Tuning a nanobody against an MftR C-terminal domain

The surface this nanobody covers is mostly helical, mixing hydrophobic patches with polar and charged side chains, and it is edged by a tryptophan-bearing acidic loop and the end of the chain. It belongs to an MftR C-terminal domain-containing protein from Mycobacteriaceae.

Target: MDSTFRFLGADAAELLDEFLGRRHPDLRERVRRSGTVPASDAELIMVALSEELTNNLDEDWEPAGYGRTVSAVMAAFNRTRIAEWP

Starting nanobody: QVQLAESGGGLVQAGGSLRLSCAASGRGYLIFLLGWFRQAPGKERDFVAGINWLSGIVYYADSVKGRFTITRDNYKNTLYLQMDSLKPEDTAVYYCKGIAMGLGSDELISVWGQGTLVTVSS

Backbone model:
């Protein structure tokens, strides 16, 4: 994950790489192979993270357990997306 | 701030139909999830139906599958709940809930609407 997601902080990059390796290995490999995250792949990553968040909500739709980790990764990714996209 | 406004509640006879609307308003937010919860008097609040706004995947509680349908209007940022074959046990205050993030924010925000009453008479 180190070089592919270097625009994130080290902790968020590691979590995102682990998540993509488990849930979306083809997407992880495409991004690793290219060394960049084009806008279309960034959108797919956010969709994937949002689905993982949905599966880790409590009964009132508040992030719980791993869901809090997912929400933090989403926030870090979203912050970086805005700085790099118009 | 993102705000949710529900409408469409009312009194209907069993077997009837209603459509609820949840309009999301506010600038500078990306909506991830919108959904419906309901709370009958003396009961805990229960999930009814919702949608992941990014993926389009829809979720239903077992008690409403086949009777309730989620639709949306992306241009109006409005979620709809079509409720058919209504039963007295569907009587509740229906709340819209959303999960969103401000553009440039590092914080997820959850928000509830104020609720709309649905009464189903036998």
């Amino acid at each position: 994950m180190d070089s592919t997601f270097r625009f994130l902080g080290a902790d968020a990059a590691e979590l995102l790489d682990e998540f993509l390796g488990r849930r979306h290995p083809d997407l992880r490999e495409r991004v690793r192979r290219s060394g960049t995250v084009p806008a279309s792949d960034a959108e797919l990553i956010m969709v994937a993270l949002s689905e993982e968040l949905t599966n880790n909500l409590d009964e009132d739709w508040e992030p719980a357990g791993y869901g809090r980790t997912v929400s933090a990764v989403m926030a870090a990714f979203n912050r970086t997306r805005i700085a790099e996209w118009p | 701030q993102v705000q949710l406004a529900e409408s469409g509640g009312g009194l209907v006879q069993a077997g009837g139909s209603l459509r609820l609307s949840c309009a999301a308003s506010g600038r500078g937010y990306l909506i991830f999830l919108l959904g419906w919860f309901r709370q009958a008097p003396g009961k805990e609040r229960d999930f009814v139906a919702g949608i992941n706004w990014l993926s389009g995947i829809v979720y239903y509680a077992d008690s409403v599958k086949g009777r309730f349908t989620i639709t949306r209007d992306n241009y109006k940022n409005t979620l709809y709940l079509q409720m058919d074959s209504l039963k007295p046990e569907d009587t509740a205050v229906y709340y819209c809930k959303g999960i969103a993030m401000g553009l440039g924010s590092d914080e997820l925000i959850s928000v509830w609407g104020q609720g709309t009453l649905v009464t189903v008479s036998s």

All structures here are modelled, and each effect comes from comparing predicted interfaces rather than from experiment. Numbering runs sequentially along each chain, without an antibody scheme. Mutations are always in the nanobody, and each trial is compared with the reference, the best design so far.

Problem: Gly35 in CDR1 just grazes target Trp61. What does p.Gly35Gln do?

Solution: Predicted affinity is lower. Gln35 only brushes target Leu57 and Trp61, while the nanobody's Leu33 loses target Thr54 and Trp61. The added side chain probably displaces its neighbors without contributing much itself.

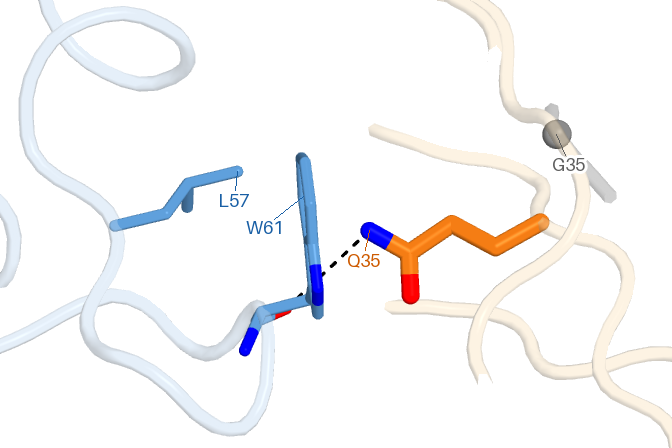
p.Gly35Gln near target Leu57 and Trp61, with the old residue gray, the new one orange and the target's residues blue. Only one of the repeated predictions is pictured each time, with dashes for its possible hydrogen bonds; only those that persist from model to model count as bonds in the text.

Problem: Leu54 rests on target Val47, Leu103 and more lightly Gly104 touch target Ile82, and Asp106 forms a salt bridge with target Arg79. How does p.Leu54Phe/p.Leu103His/p.Gly104Leu/p.Asp106Tyr fare?

Solution: The set is computed to be unfavorable. Phe54 spreads over target Met46, Val47 and Ser50, but Tyr106 cannot keep the salt bridge, and the nanobody's Phe32 shifts off target Met46 and Met74. No single cause stands out.

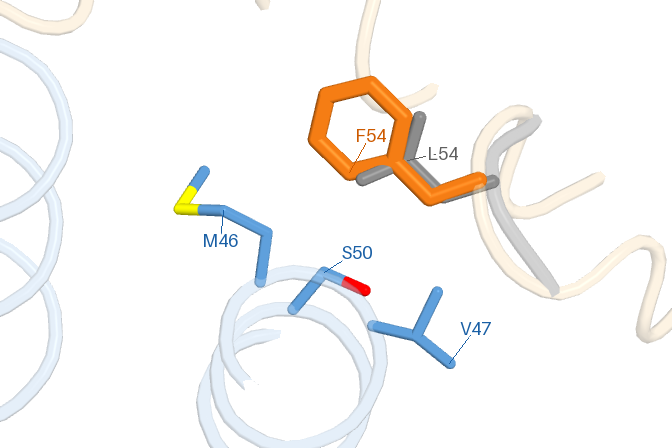
p.Leu54Phe beside target Met46, Val47 and Ser50.

Problem: Leu33 lies against target Thr54 and Trp61, Ile51 skims that tryptophan, Tyr59 touches that threonine, and Leu108 covers target Leu53 and Ser71. What follows from p.Leu33Arg/p.Ile51Leu/p.Tyr59Ser/p.Leu108Met?

Solution: This design is predicted to bind much more weakly. Leu51 and Ser59 make no lasting contact, and the nanobody's Asn52 loses its hydrogen bond to target Thr54. Arg33 keeps the leucine's partners, but may be putting a charge where a hydrophobic group fits better.

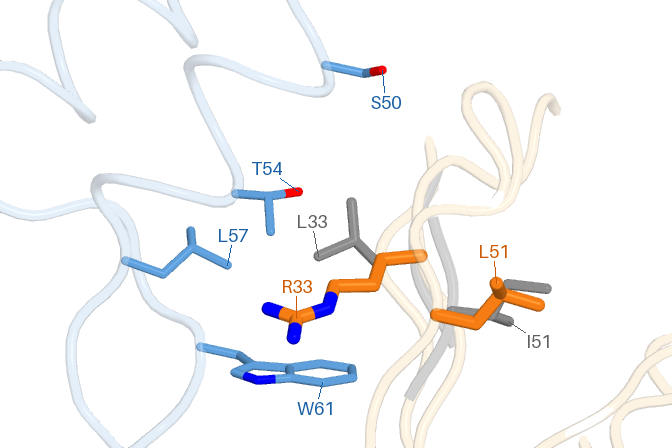
p.Leu33Arg/p.Ile51Leu with target Thr54, Leu57 and Trp61.

Problem: Leu33 and Gly35 adjoin target Trp61, Ser55 touches target Glu51, and Glu107 grazes target Ala75. What about p.Leu33Val/p.Gly35Phe/p.Ser55Thr/p.Glu107Leu?

Solution: The combination is predicted to impair binding. Phe35 settles against target Leu57 and Trp61, but the nanobody's Lys97 stops packing against that tryptophan and its Phe37 leaves target Asp60. As with glutamine, crowding at position 35 is a plausible contributor.

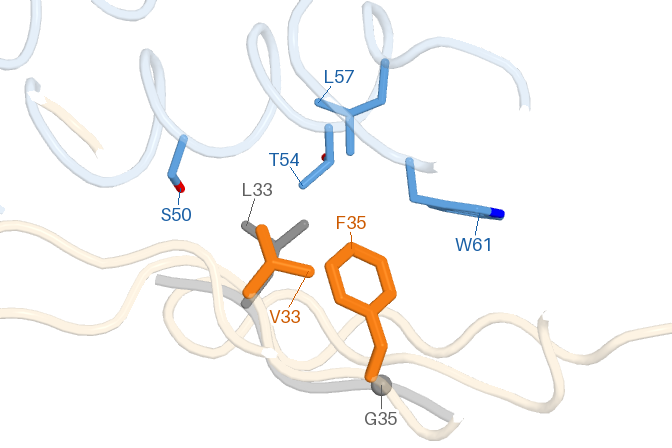
p.Leu33Val/p.Gly35Phe with target Thr54, Leu57 and Trp61.

Problem: Leu30 has no stable partner, Phe32 sits on target Met46 and Met74, Asn52 hydrogen-bonds to target Ser50 and Thr54, and Asp106 pairs with target Arg79. What is the effect of p.Leu30Trp/p.Phe32Tyr/p.Asn52Lys/p.Asp106Glu?

Solution: Predicted affinity is far lower. Lys52 gains a salt bridge to target Glu51 but gives up the asparagine's hydrogen bonds, and Glu106 merely leans on target Arg79. The short amide at 52 may fit this helix better than a long charged chain.

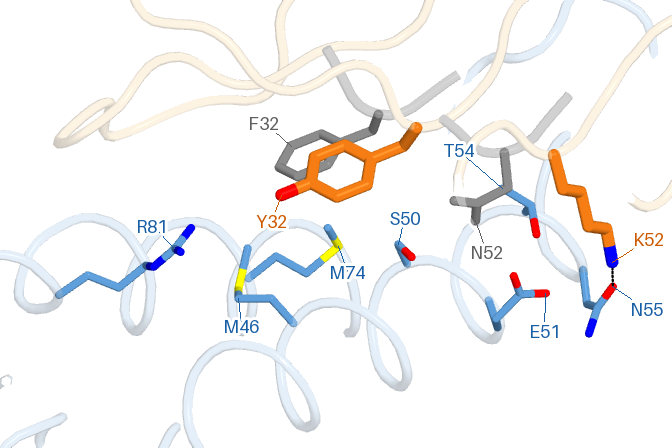
p.Phe32Tyr/p.Asn52Lys with target Ser50, Glu51, Thr54 and Met74.

Problem: Asp106 makes a salt bridge to target Arg79. What happens with p.Asp106Gln alone?

Solution: Predicted affinity is essentially unchanged, and the reference stays. Gln106 hydrogen-bonds to the arginine and lies along it, apparently replacing what the charge pair supplied.

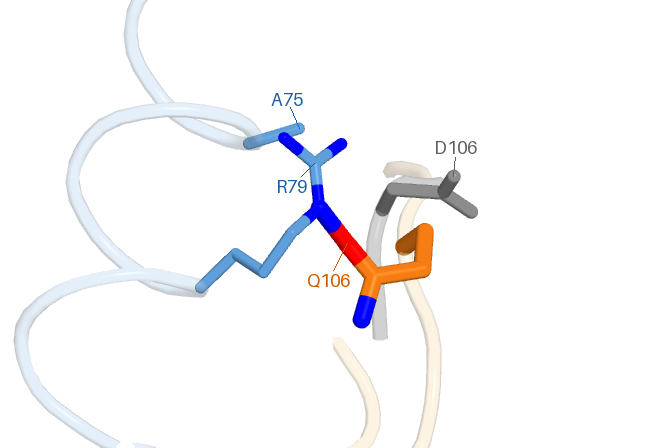
p.Asp106Gln beside target Ala75 and Arg79.

Problem: Leu54, Ser55, Tyr59 and Leu103 touch target Val47, Glu51, Thr54 and Ile82, respectively. How does p.Leu54Glu/p.Ser55Thr/p.Tyr59Arg/p.Leu103Met compare?

Solution: Weaker binding is predicted. Arg59 hydrogen-bonds to target Asn55 and Met103 reaches target Trp85, but Thr55 loses target Glu51. Glu54 also sets a carboxylate against hydrophobic target Val47, which could be costly.

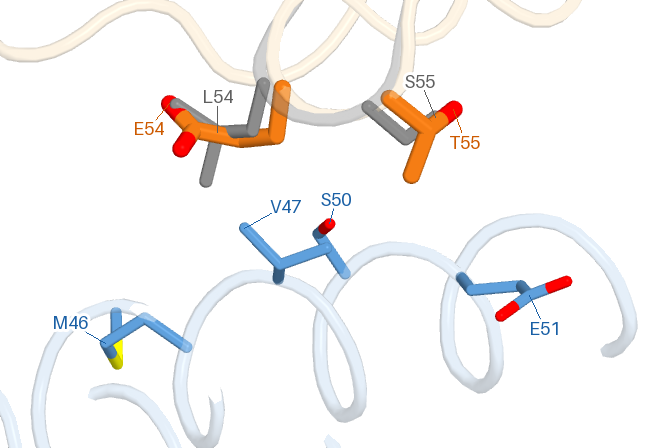
p.Leu54Glu/p.Ser55Thr near target Val47, Ser50 and Glu51.

Problem: Lys97 hydrogen-bonds to the backbone of target Asp60 and Trp61 and forms a salt bridge with target Glu62. Leu33 and Tyr59 touch target Thr54, and Leu108 meets target Leu53 and Ser71. What comes of p.Leu33Phe/p.Tyr59Arg/p.Lys97Trp/p.Leu108Ser?

Solution: It is computed to be strongly unfavorable. Trp97 still lies against target Trp61 but makes none of the lysine's polar bonds. New bonds from Arg59 to target Glu51 and Asn55, and from Ser108 to target Ser71, seem unable to compensate.

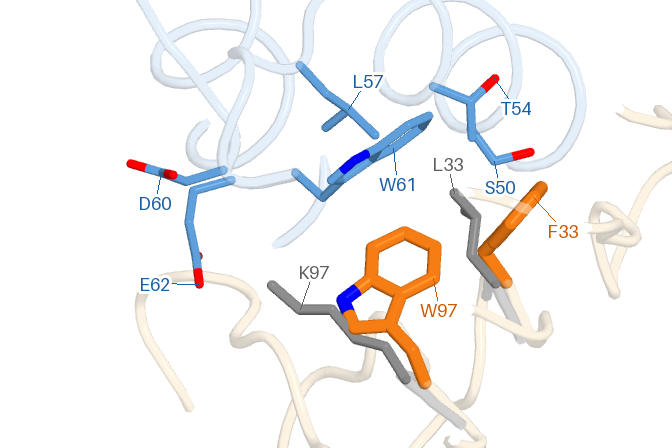
p.Leu33Phe/p.Lys97Trp with target Thr54, Asp60, Trp61 and Glu62.

Problem: Lys97 engages the target's Asp60 to Glu62 loop. What does p.Lys97Tyr do by itself?

Solution: The mutation is predicted to impair binding. Tyr97 keeps the packing and backbone hydrogen bond with target Trp61, but loses the bonds to target Asp60 and Glu62. Together with the tryptophan variant, this suggests that the acidic loop prefers a positive amine to a ring.

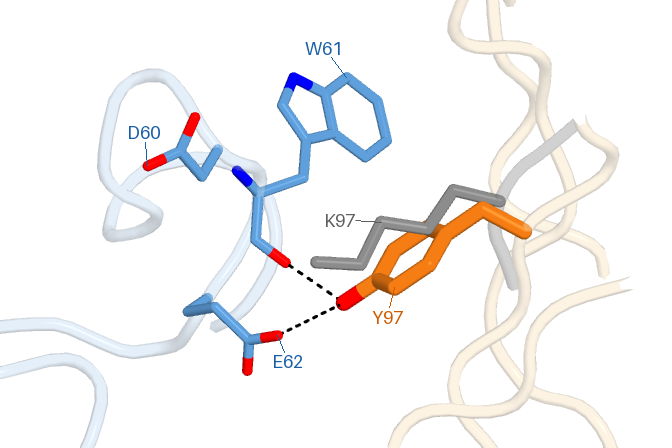
p.Lys97Tyr at target Asp60, Trp61 and Glu62.

Problem: Phe32 covers target Met46 and Met74, Asn52 bonds to target Ser50 and Thr54, Ser55 meets target Glu51, and Ser105 skims target Ala75, Asn78 and Arg79. Where does p.Phe32Met/p.Asn52Phe/p.Ser55Asn/p.Ser105Gly lead?

Solution: Much weaker binding is predicted. Asn55 hydrogen-bonds to target Glu51, but Met32 hardly reaches the surface, and Phe52 covers the asparagine's partners without bonding to them. Losing those hydrogen bonds is again a likely factor.

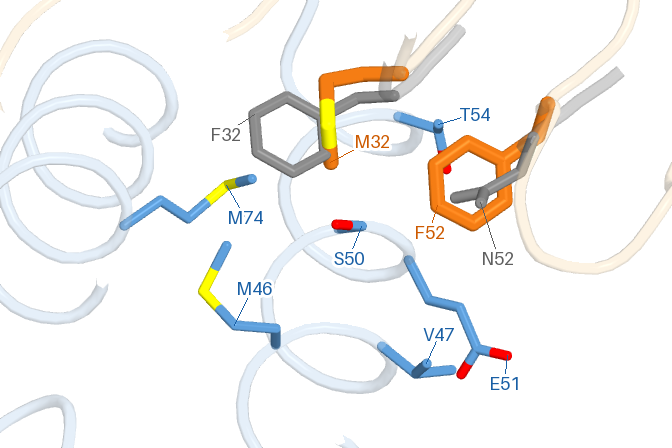
p.Phe32Met/p.Asn52Phe with target Ser50, Glu51, Thr54 and Met74.

Problem: Ile57 grazes target Glu51, Leu103 rests on target Ile82, Asp106 pairs with target Arg79, and Leu108 covers target Leu53 and Ser71. What does p.Ile57Ser/p.Leu103Ala/p.Asp106Pro/p.Leu108Pro do?

Solution: The set is computed to be about neutral and is not kept. Ser57 hydrogen-bonds to target Glu51, Pro106 sits against target Asn78 and Arg79, and Pro108 adds target Met74. These gains may offset the lost salt bridge and Ala103's fainter contact.

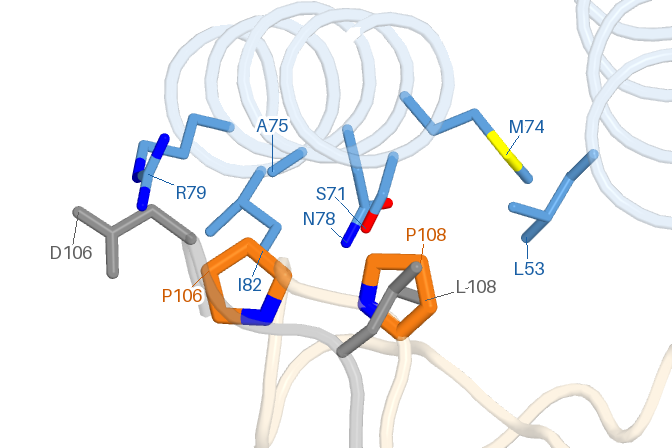
p.Asp106Pro/p.Leu108Pro with target Leu53, Ser71, Met74, Asn78 and Arg79.

Problem: Leu103 lies against target Ile82. How does p.Leu103Tyr affect things?

Solution: Predicted binding stays about level, so the reference stands. Tyr103 touches the same isoleucine and gains no other partner, which suggests that extra bulk here goes unused.

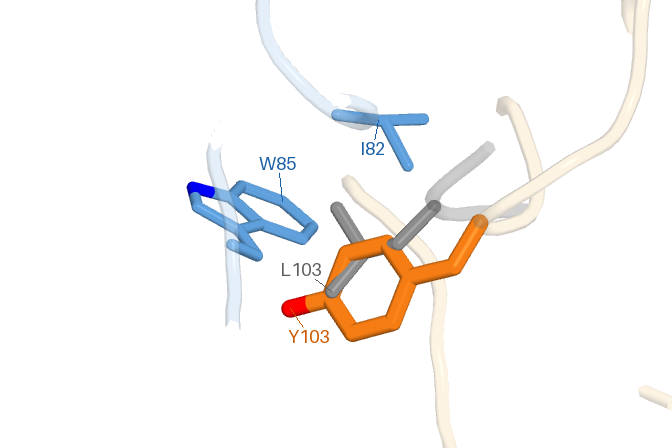
p.Leu103Tyr near target Ile82 and Trp85.

Problem: Phe32 contacts target Met46 and Met74, Gly50 skims target Trp61, Leu54 meets target Val47, and Leu108 touches target Leu53 and Ser71. What about p.Phe32Tyr/p.Gly50Glu/p.Leu54Gln/p.Leu108Arg?

Solution: These mutations are predicted to impair binding severely. The complex has no reliable modelled arrangement, so contacts cannot explain the result. Adding polar or charged groups at several largely hydrophobic sites is one possible cause.

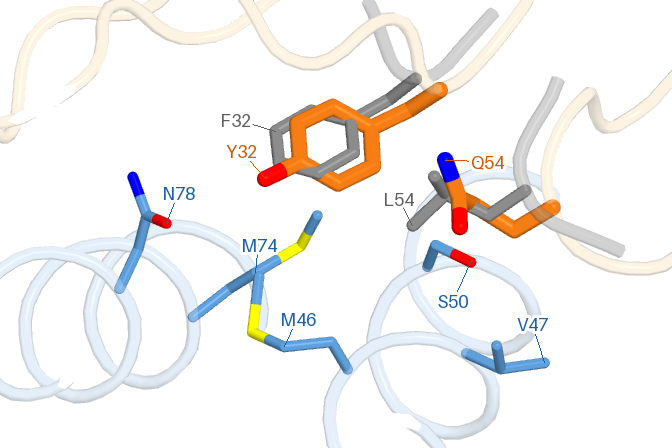
p.Phe32Tyr/p.Leu54Gln with target Met46, Val47 and Met74.

Problem: Met101 in CDR3 lies across target Met74, Ala75 and Asn78. What is the effect of p.Met101His?

Solution: Predicted affinity is higher, and this design becomes the reference. His101 keeps target Ala75 and Asn78, adds target Arg79 and hydrogen-bonds to the asparagine, while the nanobody's Leu108 picks up target Met74 and Ala75. A ring that both packs and bonds probably suits this partly polar stretch of helix.

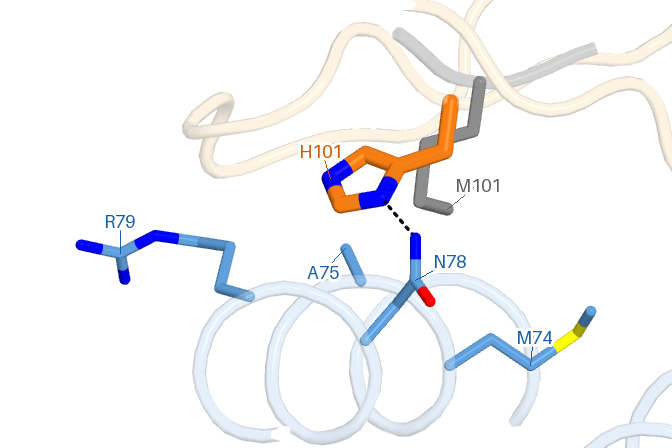
p.Met101His with target Met74, Ala75, Asn78 and Arg79.

Problem: Leu30 now brushes target Asn78 and Arg81, Phe32 covers target Met46 and Met74, Leu33 touches target Thr54 and Trp61, and Gly102 has no stable partner. How does p.Leu30Ile/p.Phe32Ile/p.Leu33Val/p.Gly102Thr fare?

Solution: The design is predicted to bind more tightly, and the whole set is carried forward. Ile30 reaches target Trp85 and Pro86, and His101 and, faintly, Thr102 also meet that tryptophan. Ile32 keeps target Met74 and Val33 keeps target Trp61. Engaging the target's C-terminal end may explain the gain, though no single mutation can be credited.

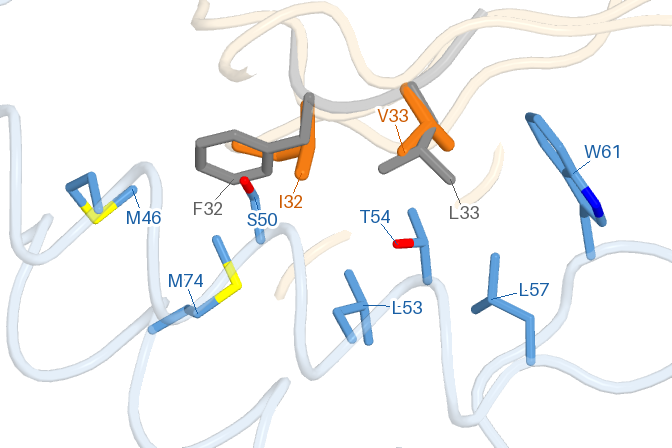
p.Phe32Ile/p.Leu33Val with target Met46, Thr54, Trp61 and Met74.

Problem: Ile30 rests on target Trp85 and Pro86, Ser55 meets target Glu51, Leu108 covers target Ser71, Met74 and Ala75, and Ser110 hydrogen-bonds to target Glu62. What follows from p.Ile30Val/p.Ser55Ile/p.Leu108Phe/p.Ser110Asn?

Solution: Predicted affinity is much lower. Asn110 keeps its bond and Phe108 stays in contact, but Val30 loses the target's C-terminal end. Ile55 moves onto target Val47, which the nanobody's Leu54 leaves. Both shifts could contribute.

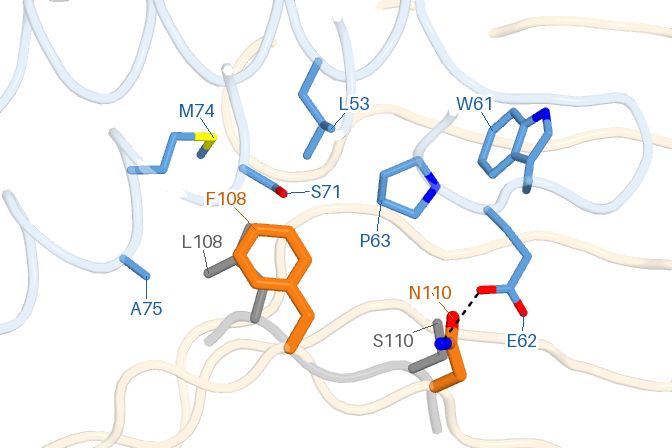
p.Leu108Phe/p.Ser110Asn with target Leu53, Glu62, Ser71 and Met74.

Problem: Ile30 touches target Trp85 and Pro86, Leu34 grazes target Trp61, Leu103 sits on target Ile82, and Asp106 pairs with target Arg79. What does p.Ile30Met/p.Leu34Met/p.Leu103Ala/p.Asp106Gln do?

Solution: The combination is computed to be favorable and becomes the reference. Met30 adds target Met46 to the isoleucine's partners, and Gln106 hydrogen-bonds to target Arg79 through both side chain and backbone. Met34 and Ala103 touch only lightly, and the salt bridge from the nanobody's Arg45 to target Asp60 is lost. Since Gln106 alone was neutral earlier, methionine's reach is a plausible but unproven explanation.

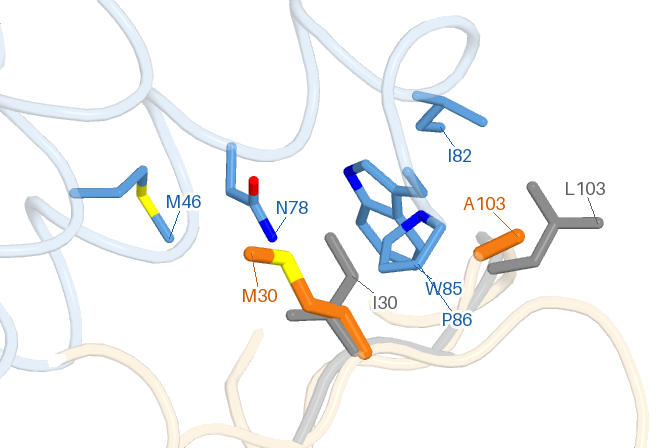
p.Ile30Met/p.Leu103Ala with target Met46, Ile82, Trp85 and Pro86.

Problem: Met30 spans target Met46, Trp85 and Pro86, Val33 meets target Trp61, and Thr102 and Ala103 skim target Trp85. How does p.Met30Ile/p.Val33Gln/p.Thr102Phe/p.Ala103Glu compare?

Solution: It is predicted to bind far more weakly. Gln33 touches target Thr54 and Trp61, but Phe102 finds no lasting partner, and both Ile30 and His101 are off target Trp85. Isoleucine at 30 reached that tryptophan before, so the accompanying mutations probably share responsibility.

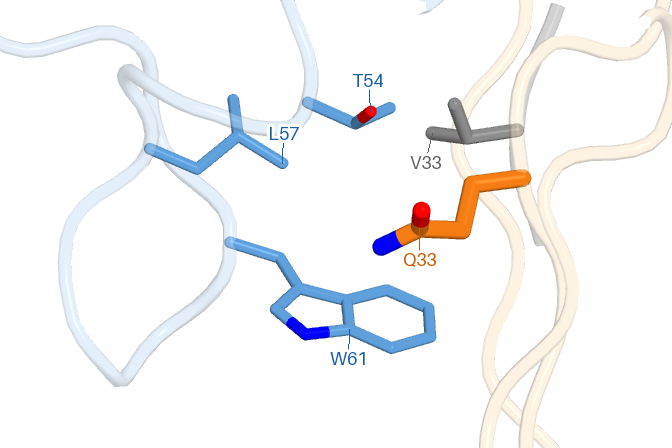
p.Val33Gln with target Thr54, Leu57 and Trp61.

The best design overall combines p.Leu30Met/p.Phe32Ile/p.Leu33Val/p.Leu34Met/p.Met101His/p.Gly102Thr/p.Leu103Ala/p.Asp106Gln. Its predicted affinity is far higher than that of the starting nanobody, and its interface is modelled with confidence.

Final nanobody: QVQLAESGGGLVQAGGSLRLSCAASGRGYMIIVMGWFRQAPGKERDFVAGINWLSGIVYYADSVKGRFTITRDNYKNTLYLQMDSLKPEDTAVYYCKGIAHTAGSQELISVWGQGTLVTVSS

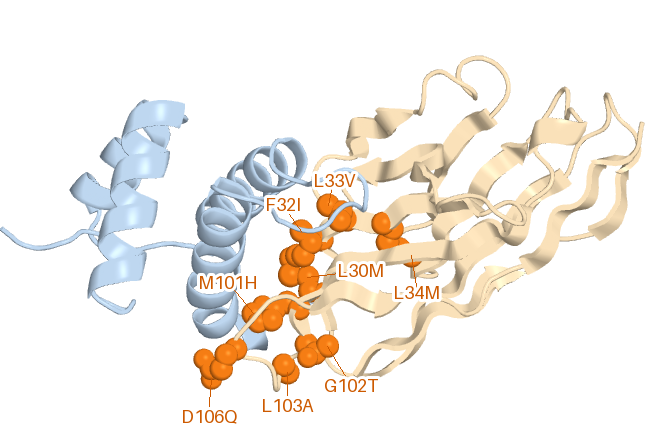
The final complex, with the target pale blue, the nanobody pale orange and side chains that differ from the start as orange spheres.

Against this target, the predictions favor a lysine at nanobody position 97 for the acidic loop and a histidine at 101 for target Asn78, each supported by a single mutation. Evidence from combined mutations points to Asn52 for hydrogen bonds with target Ser50 and Thr54, and to a hydrophobic residue at 30, such as methionine, that reaches target Trp85 and Pro86. The best design also uses aliphatic side chains at 32, 33, 54 and 108, with Phe37, Phe47 and Tyr59 around target Trp61 and Ser110 bonding to target Glu62. Position 103 tolerates varied sizes, and 106 does not need a charge to engage target Arg79.

The predictions argue against adding a large side chain at 35, putting a ring at 97 or giving up the hydrogen bonds at 52. More tentatively, they also disfavor polar or charged replacements at the hydrophobic contacts made by 33 and 54.